Researcher: This site on the bacterial twitching motility protein PilT poses a mixed chemical problem: leucine, valine, methionine and phenylalanine lie among charged side chains, and a binder has to accommodate both. Ours is an 83-residue minibinder.

The target sequence is: MKRGDHRGLTLDAGALIAIDRNDRNDRNIMALLKDFVERGVVPTIPAPVVAQAWRSSRQSNLARFIKLCRVEPTDLELARLAGELCRSADVADAIDAIVVASAARRGDLVATSDARHFRRMAAHVEGVVILNI

The starting binder is: NEKEELEDEFDELSDIINFLAFLVKIYLADNKANSGDADEEEKWKRLEELMDRFEEIRSSGARDEEAIAEVKEIIEQIKEILN

Folding the sequences together gives this model.
Amino acid sequence: MKRGDHRGLTLDAGALIAIDRNDRNDRNIMALLKDFVERGVVPTIPAPVVAQAWRSSRQSNLARFIKLCRVEPTDLELARLAGELCRSADVADAIDAIVVASAARRGDLVATSDARHFRRMAAHVEGVVILNI
Amino acid sequence: NEKEELEDEFDELSDIINFLAFLVKIYLADNKANSGDADEEEKWKRLEELMDRFEEIRSSGARDEEAIAEVKEIIEQIKEILN
């Protein structure tokens, strides 16, 4: 479906860590997830983001959450876009660039606890919206 | 074909049910200190009943329009718990 009100959701490591902790201070991510999922939108997690948050199978909330989401592998096209974004935005963090490039391809919202950092990269691509959580 | 479309729709709705159930469990666990014990216990029991109904449909193998409609109803009732 192609309606404009079906913007997808891409998650960064901060979002995954918040889900894993299930802390009352993380209510913004829970409200956001509720809104998207109730509209039938399953979040996307770029695969490298899992590596930033996953440490062991004892992370039961995170383990269950990852299975519910769409985990996007990083193909060569995406990796090149992320590298170009690193150059354009003058940033070294390739994984955060992958998050932004991935979301931009879909027109997704990126939910992050570090919106200033992500907006710096988002200024160099179109189609992505950064939301501070 | 039409049968494949209904099976695909059922799978999509199943994904949403499982995601909503996860959110309800997280929400109830997070709020246990802020809500009355009876109110949270009622919501946990309601979720369990809805998931049992869904599992009965899923395991029956029914994938027709009636099964889809019943799963959609279950989704709406789970959403009410998240209210």

Modeller: Every structure and every verdict on binding here comes from computation, not from experiment. In the starting model, the binder's first helix lies across the site, and its third helix reaches the target's K34 and E38.

Researcher: The first round is D30M. The binder's D30, on helix 1, forms a salt bridge with the target's R27. Does methionine give better affinity?

Modeller: No, predicted affinity is poorer, and the variant has no reliable docked position. Methionine cannot pair with arginine's charge, so the lost salt bridge is a plausible cause.

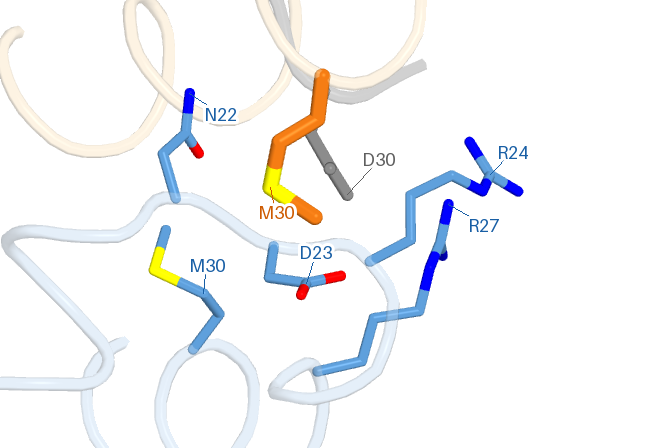
The D30M edit near the target's R24 and R27, with the old side chain gray, the new one orange and target residues blue. Dashes in these pictures mark polar contacts in a single prediction; the description keeps to bonds found in a majority of the models.

Researcher: The binder's F19, on helix 1, rests against the target's V37, P43, F65, L68 and C69. If we introduce F19R, should we expect improvement?

Modeller: No, expect a decline. The model cannot place this variant with confidence. Arginine would bring a charge into a nonpolar patch, probably giving up water without finding a partner.

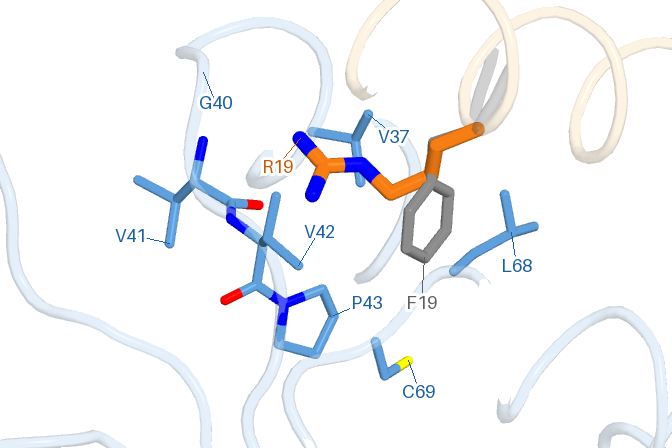
F19R laid onto the earlier design's pose, near the target's V37, P43, L68 and C69.

Researcher: The binder's I16, also on helix 1, lies against the target's G40. Is I16A likely to make it stickier?

Modeller: No, likely less sticky, with no dependable binding arrangement. Glycine leaves the target's backbone exposed, and alanine may be too short to cover it.

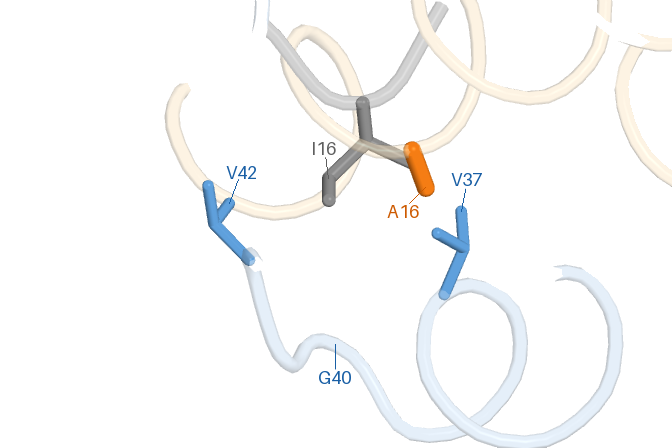
I16A with the target's V37, G40 and V42.

Researcher: On helix 3, the binder's L82 leans on the target's K34. Does L82P raise affinity?

Modeller: No, computed affinity falls, and the placement is uncertain. Proline lacks the backbone hydrogen that a helix uses for bonding, so it may distort the helix end as well as remove leucine's contact.

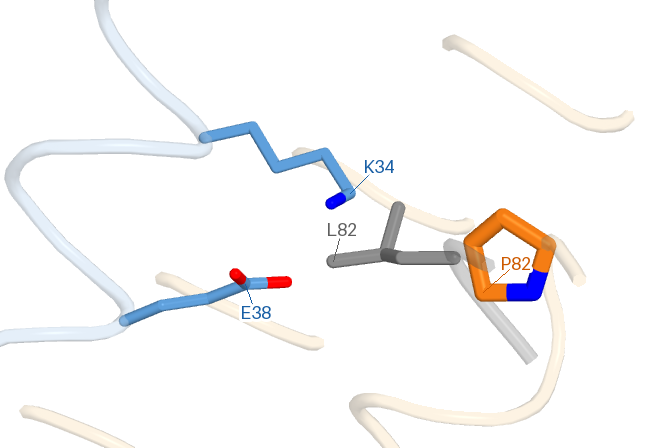
L82P laid onto the earlier design's pose, beside the target's K34 and E38.

Researcher: The binder's L20, on helix 1, touches the target's V37. Should we expect L20Q to help?

Modeller: No, a decline is expected, and no convincing pose emerges. Valine offers glutamine's amide nothing to hydrogen-bond with, which may explain the preference for leucine.

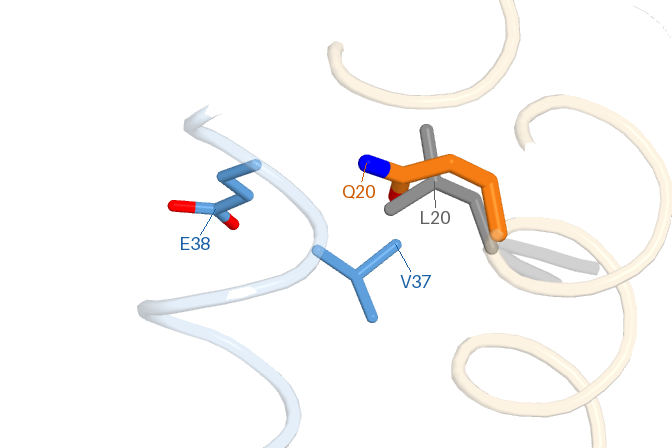
L20Q beside the target's V37 and E38.

Researcher: The binder's N31, on helix 1, has no lasting contact with the target. Is N31D likely to add stickiness?

Modeller: No, it is likely unchanged. The aspartate finds no steady partner either. Elsewhere, the binder's D30 packs against the target's R27, and its K25 comes near the similarly charged R64, with no evident net effect. We keep the starting design.

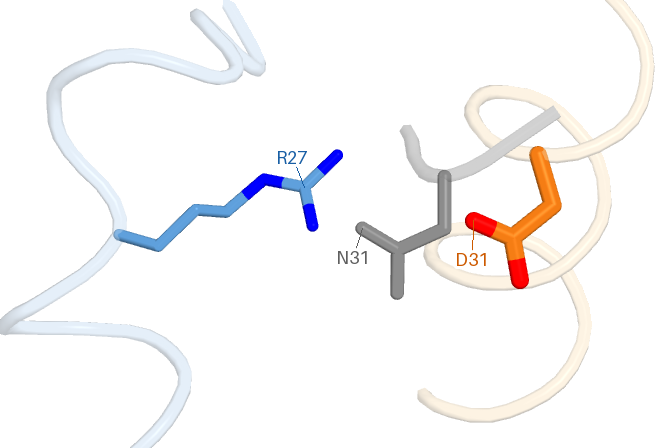
N31D with the target's R27.

Researcher: This round combines N34L and K79D. The binder's N34, on helix 1, grazes the target's R24, and its K79, on helix 3, lies against E38. Does the pair improve affinity?

Modeller: No, predicted affinity is poorer, and the complex has no trustworthy arrangement. Aspartate at 79 could repel the target's E38, but the two edits come together, so neither can be singled out.

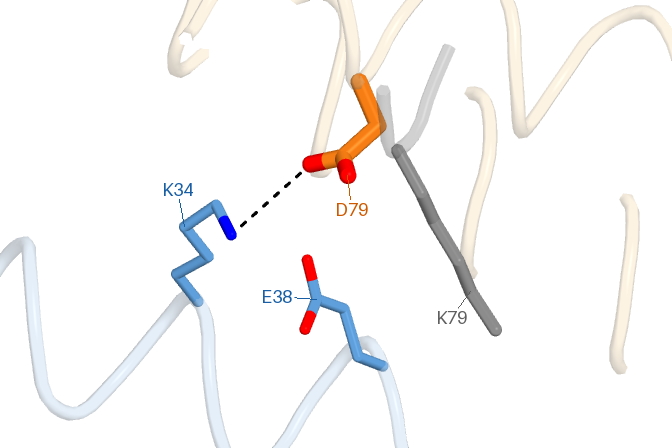
K79D beside the target's K34 and E38.

Researcher: Back to the binder's F19, against the target's V37, P43, F65, L68 and C69. If we introduce F19L, should the binder improve?

Modeller: Yes, a large improvement is expected. L19 nestles against the target's V37, V42, F65 and L68, and the binder's I16 gains contact with V41. Unlike arginine, leucine keeps the patch nonpolar, and it may fit better than a rigid ring, letting the helix settle. This becomes the best design so far.

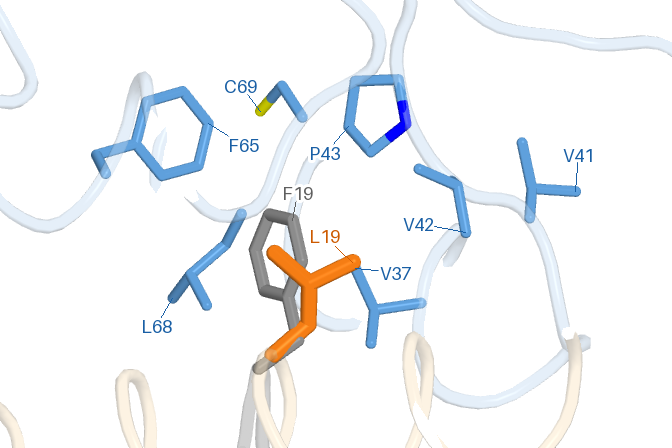
F19L among the target's V37, V42, P43, F65 and L68.

Researcher: The binder's D15, one helical turn away, only brushes the target's V42. Is D15R likely to make it stickier?

Modeller: Yes, likely stickier. R15 lies along the target's V42 and hydrogen-bonds to the backbone of C69, while the binder's E12 gains a salt bridge with R70. Arginine's long stem and polar tip seem to suit this edge, enough to offset its closeness to the positive R70. The edit is carried forward.

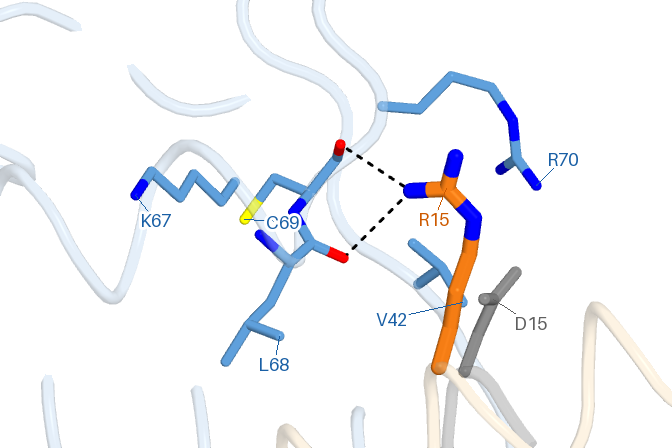
D15R near the target's V42, C69 and R70.

Researcher: Now R15L with L82Q. The binder's R15 has those contacts with the target's V42 and C69, near R70, and its L82 rests on K34. Does the pair beat the best design so far on affinity?

Modeller: No, predicted affinity is far poorer. L15 touches the target's V42 and L68 but cannot make the backbone hydrogen bond. Q82 hardly reaches K34, and the binder's D30 loses its packing against R24. Either edit could account for much of the drop.

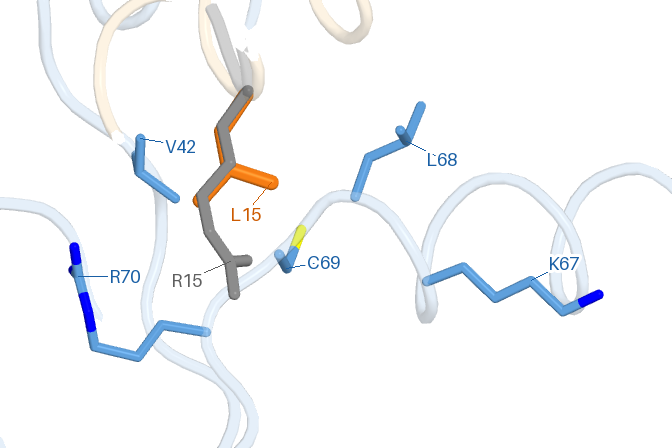
R15L near the target's V42, L68, C69 and R70.

Researcher: Next come E12H and I26D, both on helix 1. The binder's E12 pairs with the target's R70, and its I26 now sits against M30. Should we expect improvement?

Modeller: Yes, improvement is expected. H12 trades the salt bridge for a hydrogen bond to the backbone of the target's G40. D26 still touches M30, and adds a hydrogen bond to N22 and a salt bridge with R27.

There are shifts elsewhere too. The binder's F22 exchanges the target's I19 for M30, its L20 leaves E38, and its R15 is no longer close to R70. Better polar pairing at both ends of the nonpolar patch may explain the gain, though the credit cannot be divided. Both edits join the best design so far.

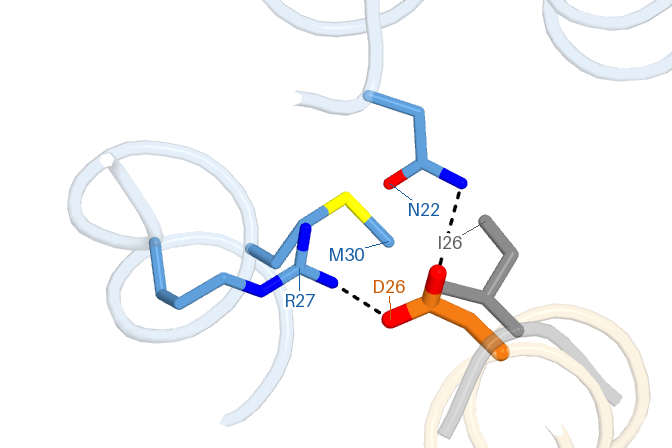
I26D with the target's N22, R27 and M30.

Researcher: The binder's N1, in the loop at the start of the chain, makes no steady target contact. Is N1S likely to be stickier?

Modeller: No, likely unchanged. Serine also stays clear of the target, so the swap presumably has little to act on. We keep asparagine.

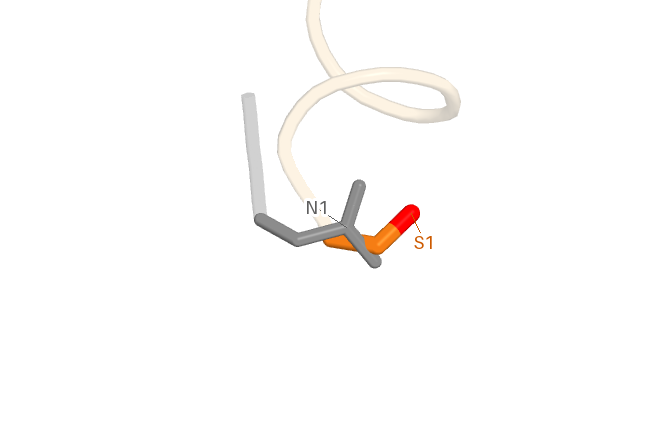
N1S, with no target residue near enough to draw.

Researcher: The binder's K72, on helix 3, also lacks a consistent partner on the target. Does K72R give better affinity?

Modeller: No, predicted affinity is about equal. Arginine preserves the charge and forms no stable contact. A hydrogen bond from the binder's N83 to the target's K34 disappears at no apparent cost. Lysine stays.

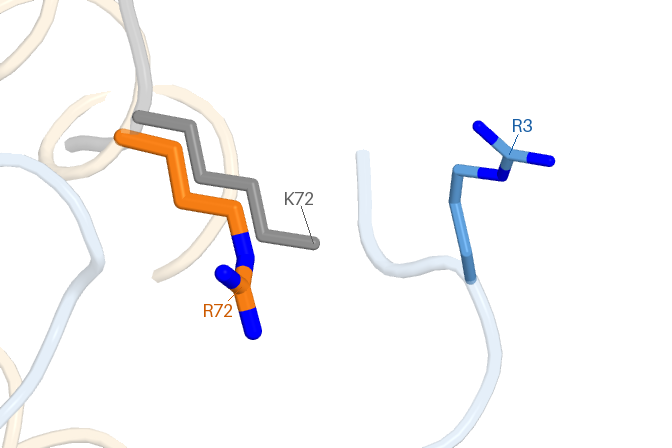
K72R with the target's R3.

Researcher: The binder's I78, on helix 3, does not regularly meet the target. If we introduce I78T, should we expect a gain?

Modeller: No, expect no meaningful change. Threonine stays off the interface too. The bond between the binder's N83 and the target's K34 is lost again, suggesting that it matters little. The edit is not kept.

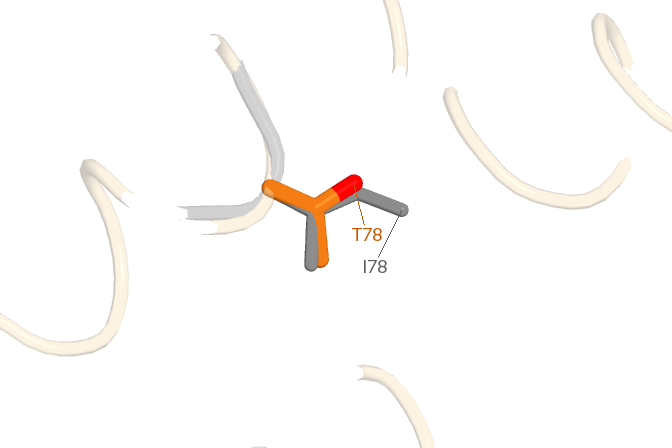
I78T, with no target residue within drawing range.

Researcher: This round pairs A29K with N34A. Neither binder residue, both on helix 1, has a steady target contact in the best design so far. Is the pair likely to be stickier?

Modeller: No, likely about as sticky. A34 remains unengaged, and K29 comes near the target's R64. Those like charges bring no clear penalty, perhaps because water screens them. Neither edit is adopted.

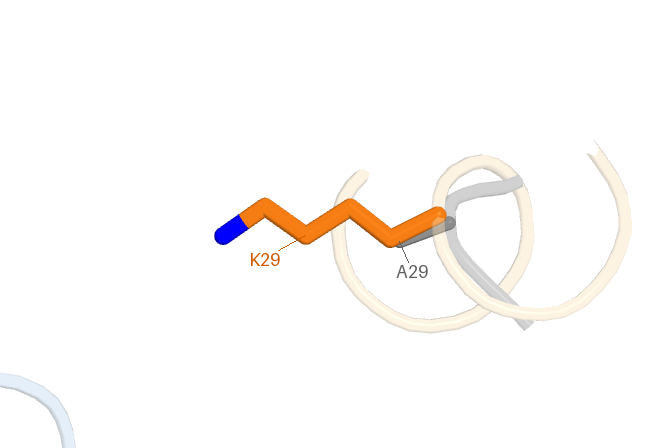
A29K, with no target residue drawn nearby.

Researcher: The binder's D30 now forms its salt bridge with the target's R24. Does D30E improve affinity?

Modeller: No, modelled affinity is about the same. E30 lies against the target's R24 and pairs with R27. Taken with the earlier methionine result, this suggests that the negative charge matters more than side-chain length. We retain aspartate.

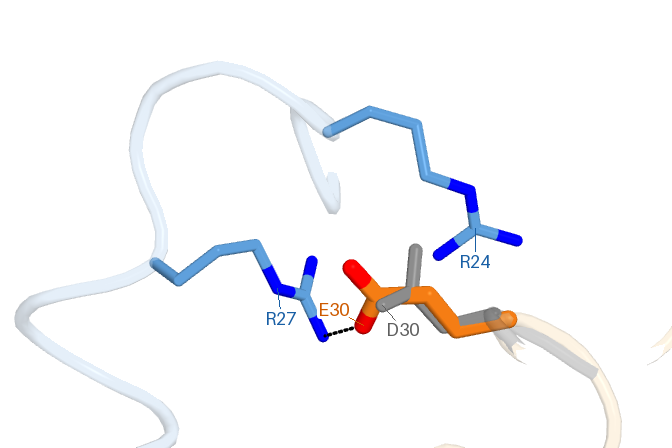
D30E with the target's R24 and R27.

Researcher: The binder's F22, on helix 1, contacts the target's M30, F65 and L68. Should we expect F22Y to improve things?

Modeller: No, expect little difference. Tyrosine meets the same residues. The ring probably does the work, while the added hydroxyl gains no partner. Phenylalanine remains.

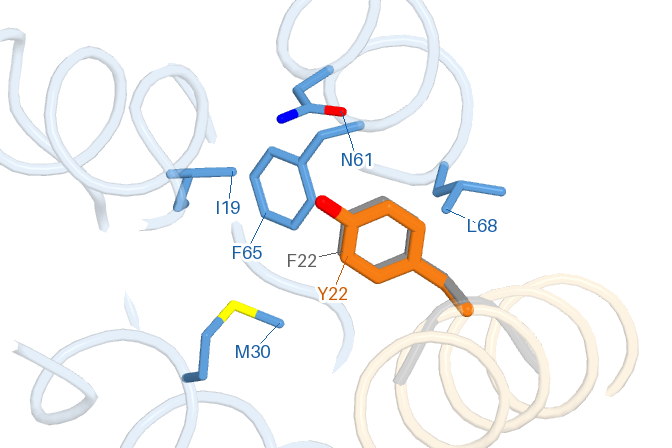
F22Y near the target's M30, F65 and L68.

Researcher: The binder's L19 now sits among the target's V37, V42, P43, F65 and L68. Is L19N likely to make it stickier?

Modeller: No, likely far less sticky. N19 keeps the contact with V37 and hydrogen-bonds to the backbone of L68, but gives up the rest of the packing. Asparagine is near leucine in size, so polarity is the probable problem, and the hydrogen bond apparently cannot repay the loss.

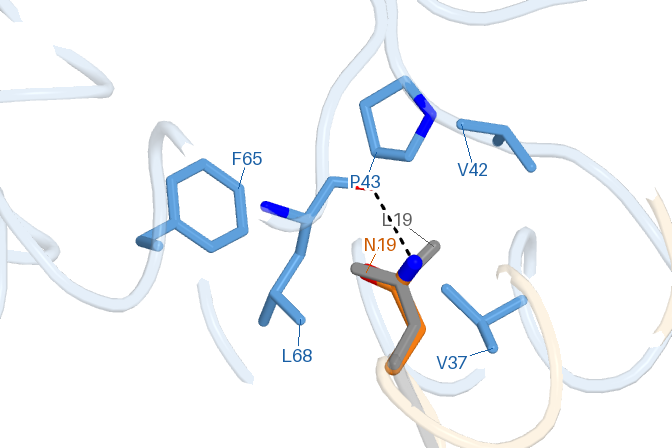
L19N among the target's V37, V42, P43, F65 and L68.

Researcher: The binder's L82 still rests on the target's K34. Does L82F give better affinity?

Modeller: No, predicted affinity is about equal. Phenylalanine also lies against K34, while the binder's N83 loses its hydrogen bond there. Lysine's hydrocarbon stem seems to accept either nonpolar partner. Leucine stays.

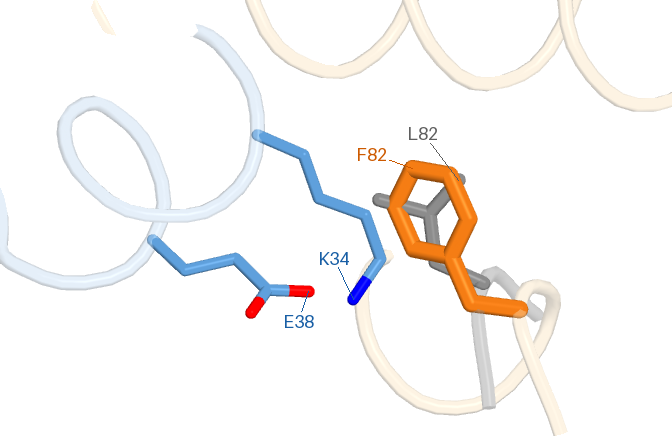
L82F beside the target's K34 and E38.

Researcher: Which design is best overall?

Modeller: The one carrying F19L, D15R, E12H and I26D. Its predicted binding is far better than that of the start, and its interface is modelled with confidence.

Its sequence is: NEKEELEDEFDHLSRIINLLAFLVKDYLADNKANSGDADEEEKWKRLEELMDRFEEIRSSGARDEEAIAEVKEIIEQIKEILN

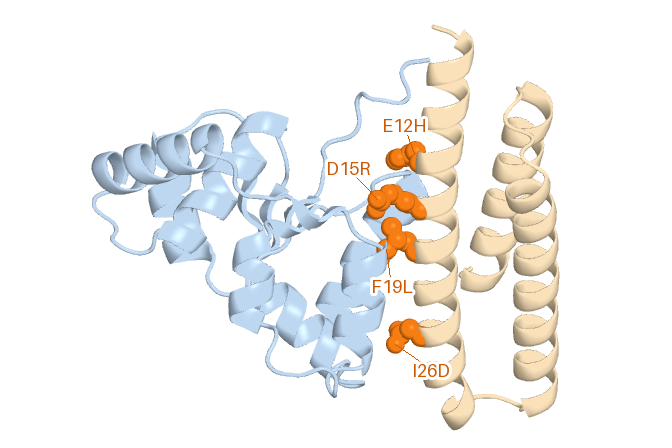
The whole final complex, with the target pale blue, the binder pale orange and side chains that differ from the start as orange spheres.

Researcher: What does this target want from a binder?

Modeller: The predictions favor a nonpolar helix face with polar partners at either end. Binder position 19 gives the clearest lesson: leucine suits the patch around the target's V37, V42, P43, F65 and L68 much better than phenylalanine, while arginine and asparagine do poorly. Around it, the binder's I16 and L20 cover the target's V37 region, and either phenylalanine or tyrosine serves at 22. The binder's L23 also packs against the target's L33, K34 and V37, although no edit tests it.

At one end, the models favor arginine at binder position 15, reaching the backbone of the target's C69. At the other, they favor an acid at 30, facing the target's R24 and R27. Histidine at 12 and aspartate at 26 are supported as a pair. On helix 3, leucine or phenylalanine at 82 suits the target's K34, and lysine at 79 is a reasonable partner for E38, though it is never changed alone.

The predictions argue against polar side chains at binder positions 19 and 20, shrinking 16 to alanine, losing the charge at 30 and putting proline at 82. Edits at positions without steady target contacts make little predicted difference.